# Substitutions in a minibinder against an alphaproteobacterial exodeoxyribonuclease

The binder covers a β-strand near the C-terminus of the target, an exodeoxyribonuclease from Alphaproteobacteria, along with the loops beside it. This surface offers backbone groups for strand pairing and several nonpolar side chains. The binder is a 67-residue miniprotein.

Target sequence: MGDLNVAPYESDVWSHKALLKIVSHTPVECAALEGLRRAGGWTDLMREMYPEPEPLFTWWSYRAADWRASNKGRRLDHVWTHPALAARARSLTVLKEARDWSRPSDHVPVIAHFDLSS

Starting binder sequence: PRIRIIIVWGGRSFEFTFDEGVDDPIEFASEDDEEFLRELIEEIAKSSDSPEARRLVRYLRAFLRRR

Here is the predicted structure of the unmutated complex.
């Protein structure tokens, strides 16, 4: 769970004010997503490793002429983990370069690496 | 070493663990997912030279070769 295509925090969108009433960042959606995370006891690994206000956009519209220059993105993808696994995280990468691949998705991959060695 | 990798992409997720004992991965939902992972590995290698990225690429390539 956690794949509701919602950007829950102010730093998860390029402009909180501009997107406050837009699907994926409305108060109702943000509260619902955060409620699900807390109810399940999940850690939002992306924000644990890169706290606000750092941008962590995972999505840019296909309609942008230059997605990189304008950087009007949203964080619509999340890695929720049990806290014990989150404590083992070594790195997390938002692979923005995928946006420039030959057949790009409007979402980019998020890759988390954990060291489980004792 | 024992590692775990989680990849989330556009509503898809992939999760697998690499162990020195060479365990099989989590089964892919489709052959398209495996091909996508191969492409992803190559793009990571081209777009980053950080120690973390190099280790990730090495693990994923070794994993795919064992399949």
């Amino acid at each position: 769970m956690g794949d509701l295509n919602v950007a829950p925090y102010e730093s998860d969108v390029w402009s909180h004010k501009a997107l406050l009433k837009i699907v994926s960042h409305t108060p109702v959606e943000c509260a619902a997503l955060e409620g699900l995370r807390r109810a399940g006891g999940w850690t939002d690994l992306m924000r644990e490793m890169y706290p606000e206000p750092e941008p962590l956009f995972t999505w840019w519209s296909y309609r942008a002429a230059d997605w990189r220059a304008s950087n009007k993105g949203r964080r619509l993808d999340h890695v929720w983990t049990h806290p014990a696994l989150a404590a083992r995280a070594r790195s997390l990468t938002v692979l923005k370069e995928a946006r420039d691949w030959s057949r790009p998705s409007d979402h980019v991959p998020v890759i988390a690496h954990f060291d489980l060695s004792s | 070493p024992r590692i775990r990798i989680i990849i989330v992409w556009g509503g898809r997720s992939f999760e697998f663990t690499f162990d020195e004992g060479v365990d099989d991965p989590i089964e892919f939902a489709s052959e398209d997912d495996e091909e996508f992972l191969r492409e992803l590995i190559e793009e990571i290698a081209k777009s980053s030279d950080s120690p973390e990225a190099r280790r990730l690429v090495r693990y994923l390539r070794a994993f795919l070769r064992r399949r």

At the start, the binder's first strand runs antiparallel to the target's, with binder R2, R4, I6 and V8 forming backbone hydrogen bonds to target L116, F114, A112 and V110, respectively. The binder's first helix lies against target L95 and W101, and its second helix meets target I111 and H113.

All structures and outcomes here are computed predictions, not measurements. Each round compares one substitution with the parent sequence, meaning the best design up to that point.

## Round 1: R2E

With R2E in place, predicted binding is about the same as for the parent sequence. At the start of the binder's first strand, glutamate keeps arginine's contact with target L116 and the backbone hydrogen bonds to target L116 and S117. These interactions need no particular charge, which may be why the reversal is tolerated. R2 stays.

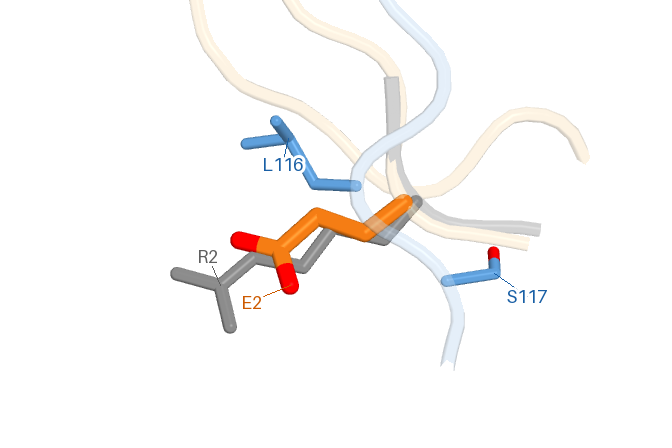
R2E beside target L116 and S117, with the old side chain in gray, the new one in orange and target residues in blue. The close-ups each come from a single predicted structure, whose polar contacts are dashed; the text goes by what most predictions agree on, which may be fewer bonds.

## Round 2: R2D

Looking at R2D, the computed verdict is neutral. The shorter aspartate keeps only the backbone pairing with target L116, and binder I44 loses touch with target L95. Taken with R2E, this suggests that the side chain at position 2 contributes little. The parent sequence is unchanged.

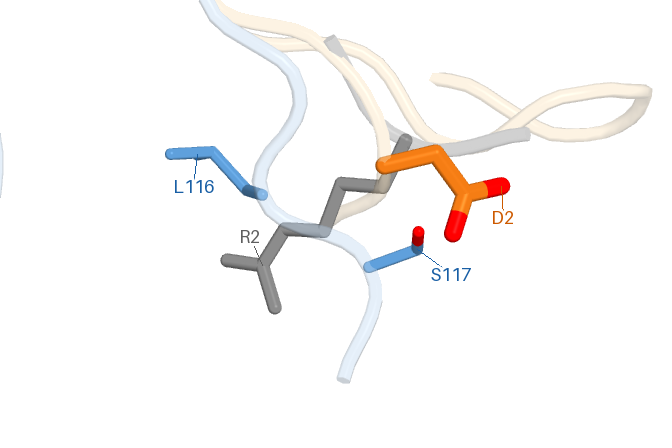
R2D with target L116 and S117.

## Round 3: F36I

The predicted outcome for F36I is no change in affinity. Neither the aromatic ring nor the branched isoleucine makes a lasting target contact from this first-helix position. Binder I44 again parts from target L95 at no evident cost. F36 is retained.

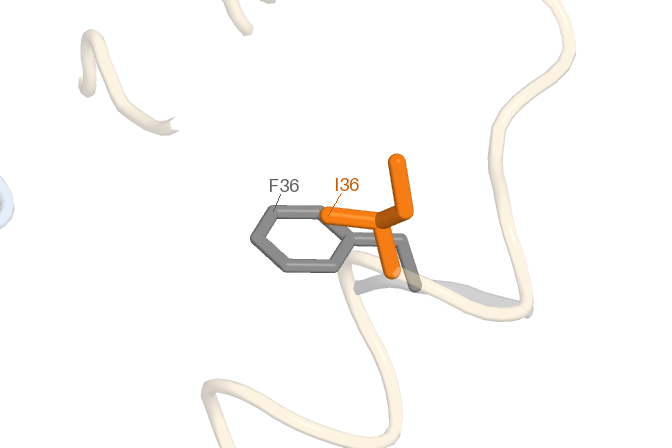
F36I, with the old binder overlaid on the new pose and no target residue near enough to draw.

## Round 4: W9M

For W9M, the model expects binding to hold. At the end of the binder's first strand, tryptophan rests against target loop residues S105, H107, V108 and P109 and hydrogen-bonds to the H107 backbone. Methionine touches only H107 and P109 and lacks that bond, though a new backbone hydrogen bond from binder G10 to target D77 may compensate. W9 stays.

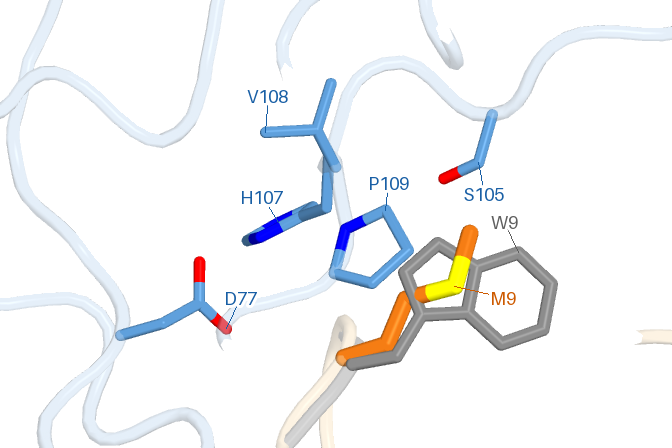
W9M with target D77, S105, H107, V108 and P109.

## Round 5: E52Q

E52Q is predicted to leave the binder about as potent as the parent sequence. The second-helix glutamate has no stable target contact, and glutamine only grazes target T93. Removing the charge while keeping a polar group of similar size appears harmless here. The substitution is not adopted.

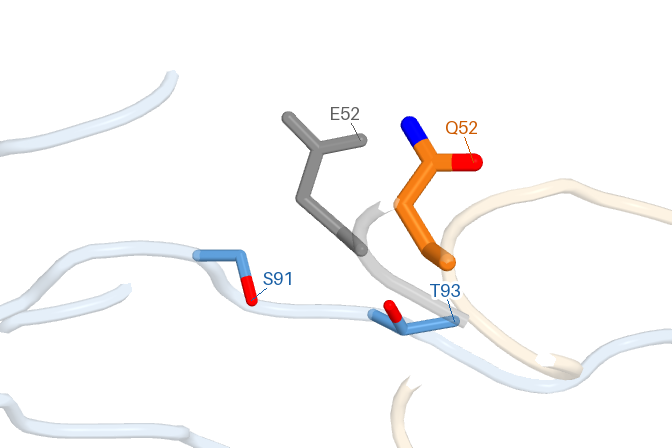
E52Q with target S91 and T93.

## Round 6: E43T

The change is E43T, and the modelled hold on the target is tighter. In the binder's first helix, glutamate touches only target W101, whereas threonine nestles among target L95, E97 and W101 and hydrogen-bonds to W101. Binder E39 also replaces binder L40 against that tryptophan.

Threonine probably suits this partly nonpolar site because it combines a methyl group and a hydroxyl in a compact side chain. Removing a negative charge near target E97 may help too. E43T enters the parent sequence.

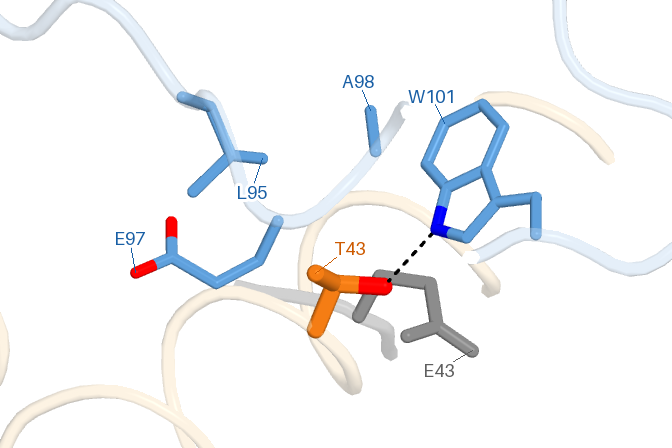
E43T with target L95, E97, A98 and W101.

## Round 7: I5P

With I5P in place, predicted binding is far weaker than for the parent sequence. Binder I5 only brushes target I111 and A112, but it sits in the middle of the pairing strand. The proline variant cannot be placed reliably on the target, so its contacts are unknown. Proline lacks an amide hydrogen and restricts the backbone, and it probably distorts the strand. I5 stays.

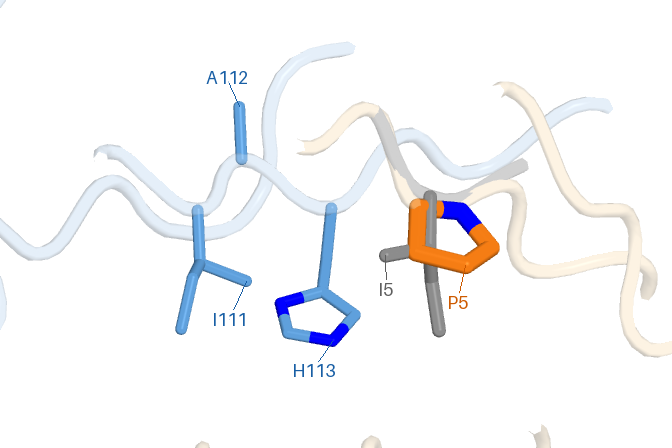
I5P with target I111, A112 and H113.

## Round 8: L40F

For L40F, the computed verdict is neutral. This first-helix leucine now touches target L95, P109 and I111, while the bulkier phenylalanine reaches only P109. Binder W9 also loses its hydrogen bond and some packing. New contacts from binder I3, I5 and I44 to target D115, H113 and W101, respectively, may offset those losses. L40 is retained.

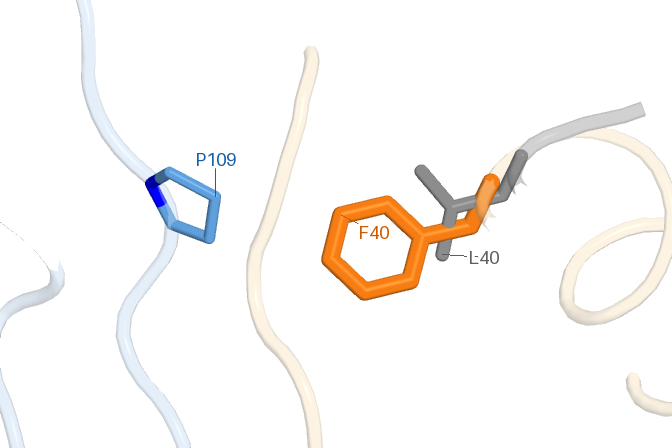
L40F with target P109, the old binder overlaid on the new pose.

## Round 9: V8A

The predicted outcome for V8A is unchanged affinity. Alanine gives up valine's contact with target G2 but keeps the backbone pairing with target V110, probably the main job of this strand position. Nearby, binder W9 trades target W101 for contact with H107, and binder G10 gains a backbone hydrogen bond to target D77. V8 stays.

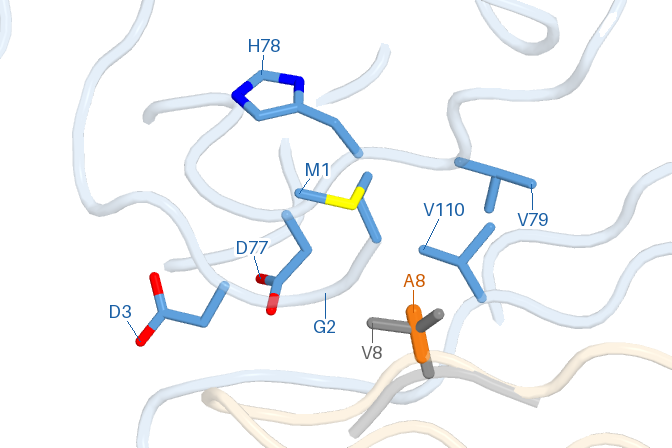
V8A with target M1, G2, D3, D77, H78, V79 and V110.

## Round 10: W9Q

For W9Q, the model expects binding to stay level. Glutamine loses tryptophan's contacts with target W101 and S105 but lies against target H107, V108 and P109. Like the indole, its amide can donate a hydrogen bond, and the bond to the H107 backbone persists.

Binder V8 adds contacts with target V79 and V110, and binder G10 pairs with the backbone of target D3. As with methionine, the large ring seems dispensable, but the parent sequence keeps W9.

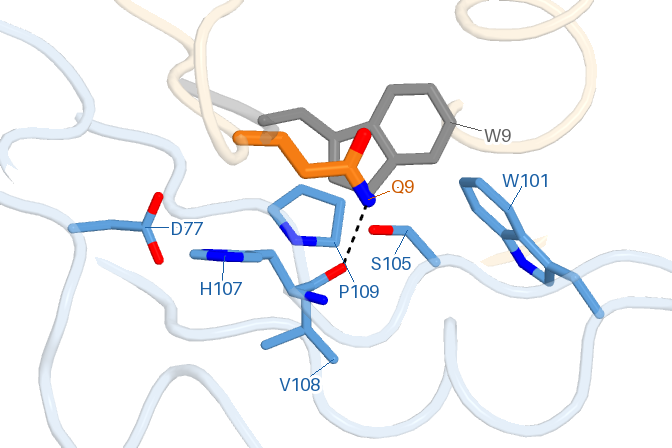
W9Q with target D77, W101, S105, H107, V108 and P109.

## Round 11: T43V

T43V is expected to make the binder less potent than the parent sequence. Valine keeps contact with target W101 but loses the hydrogen bond and the contacts with target L95 and E97. Along the same helix, binder F36 and E39 leave target W101, and binder L40 leaves target P109, although binder I5 gains target H113.

Valine has nearly threonine's shape, with a methyl in place of the hydroxyl, so the hydroxyl probably helps seat the helix. T43 stays.

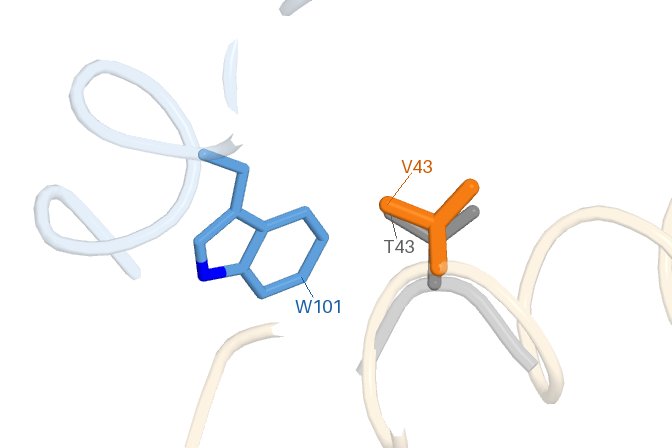
T43V with target W101, the old binder overlaid on the new pose.

## Round 12: I3V

The change is I3V, and the modelled hold is neither tighter nor looser. Both side chains merely skim target H113 and F114 from the first strand, and both are β-branched, which suits a strand. Binder W9 loses contact with target W101 without apparent penalty. I3 is retained.

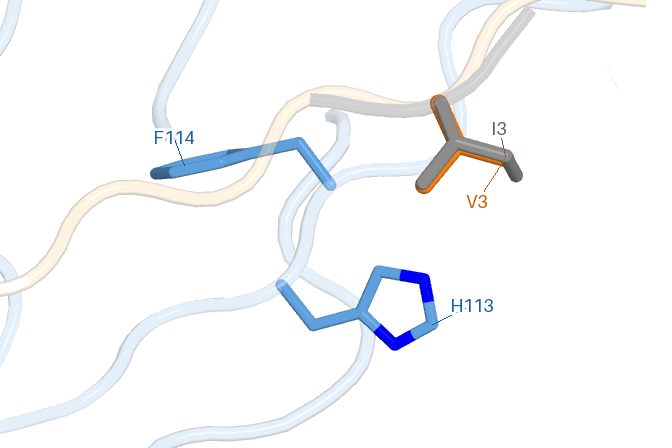
I3V with target H113 and F114.

## Round 13: T43M

With T43M in place, predicted binding is weaker than for the parent sequence. Like valine, methionine touches only target W101 and makes no hydrogen bond to it. Binder F36, L40 and S47 lose contacts with target W101, I111 and E97, respectively, while binder W9 gains one with target H107. Since glutamate, valine and methionine all trail threonine, the site seems to favor small size and a hydroxyl together. T43 stays.

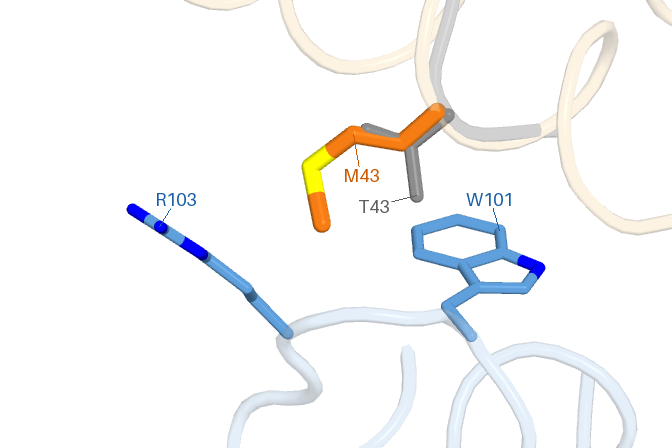
T43M with target W101 and R103, the old binder overlaid on the new pose.

## Round 14: L56I

Looking at L56I, the computed verdict is favorable. In the binder's second helix, leucine leans on target I111, whereas isoleucine meets target H113. Binder I3 also settles against H113, and binder E52 now reaches target S91 and H113. Moving the side-chain branch closer to the backbone changes shape without changing size, and may let the helix fit better around the histidine. L56I joins E43T in the parent sequence.

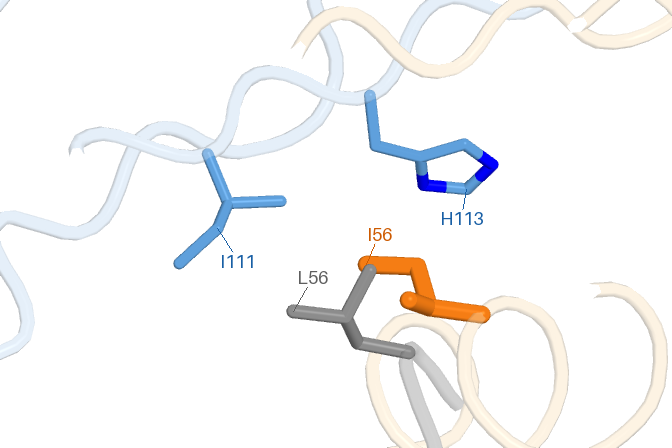
L56I with target I111 and H113.

## Round 15: I3R

The predicted outcome for I3R is a loss of affinity. Arginine keeps isoleucine's contact with target H113 and adds target D115, but it brings a positive charge close to target R90. Repulsion plausibly outweighs the added contact, which fits the earlier tolerance of uncharged valine at this strand position. I3 stays.

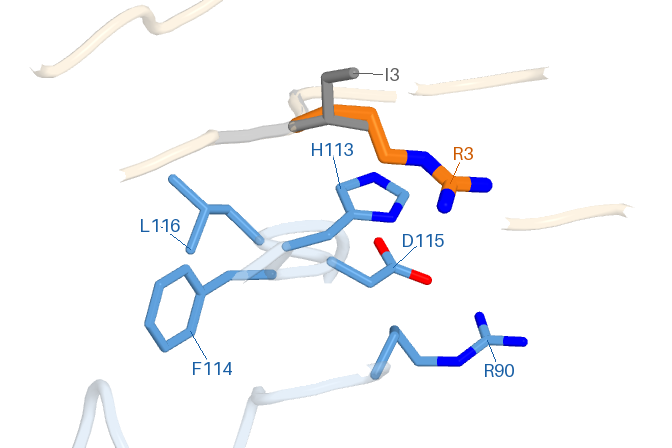
I3R with target R90, H113, F114, D115 and L116.

## Round 16: E52L

For E52L, the model expects binding to fall sharply. Leucine keeps glutamate's contact with target H113 but loses target S91. Binder I56 also comes away from H113, while binder E39 gains a hydrogen bond to target S102.

These polar surroundings may favor a polar side chain at position 52. That fits the neutral E52Q result, although glutamine is tested only before L56I brings this position into steady contact. The contacts alone do not explain the size of the drop. E52 is retained.

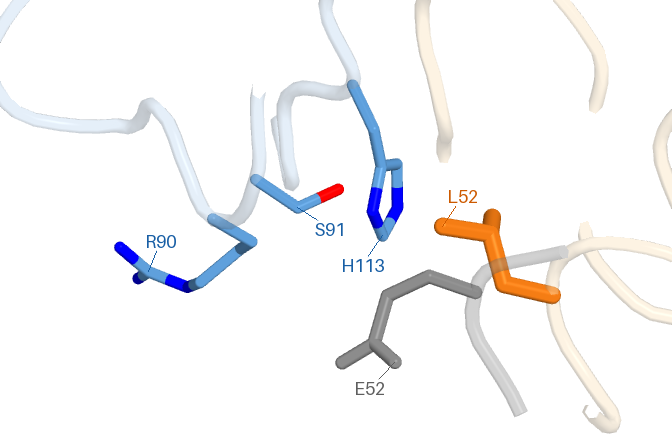
E52L with target R90, S91 and H113.

## Round 17: I44V

I44V is predicted to leave the binder as potent as the parent sequence. One carbon smaller, valine still reaches target L95 from the first helix but no longer touches target I111. Binder L40 gains contact with target W101, which may compensate, and binder I56 loses target H113. That last loss also occurs with E52L, so it is unlikely to account for that drop by itself. I44 stays.

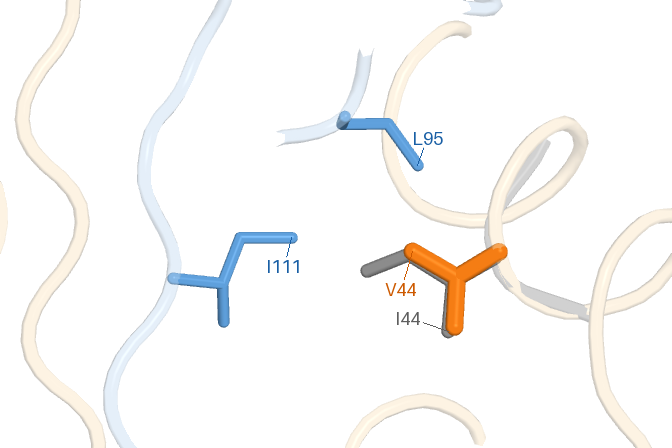
I44V with target L95 and I111.

## The design with E43T and L56I

The best design overall carries E43T and L56I. It is predicted to bind far better than the starting binder, and its interface is modelled with confidence.

Final binder sequence: PRIRIIIVWGGRSFEFTFDEGVDDPIEFASEDDEEFLRELIETIAKSSDSPEARRIVRYLRAFLRRR

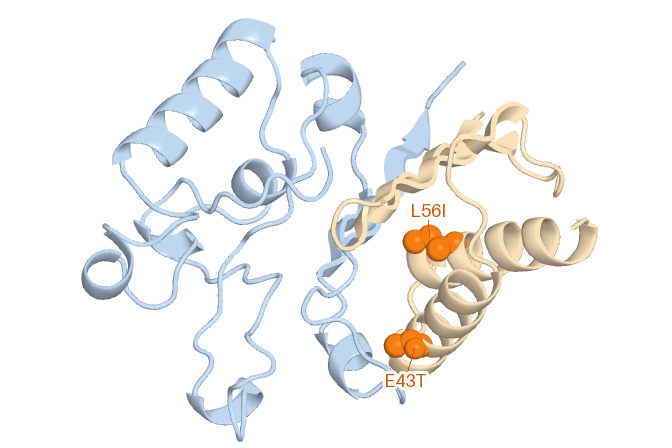
The whole final complex, with the target in pale blue, the binder in pale orange and the side chains changed by E43T and L56I as orange spheres.

## What the target wants from a binder

The predictions favor a regular strand whose positions 2, 4, 6 and 8 pair with the target backbone from L116 to V110. Side chains along it have some latitude: binder position 2 accepts either charge, position 8 accepts alanine, and position 9 accepts methionine or glutamine. Position 3 does best with uncharged isoleucine or valine.

The predicted gains come from the binder's helices. Position 43 favors threonine, which fits among target L95, E97 and W101 and hydrogen-bonds to the tryptophan. Nonpolar residues at binder positions 40 and 44 cover target L95, P109 and I111, with some freedom in size. Around target H113 and S91, the favored pair is isoleucine at binder position 56 and a polar residue, here glutamate, at 52.

The predictions disfavor proline within the pairing strand, a positive charge at binder position 3 near target R90, and purely nonpolar replacements for binder T43 or E52.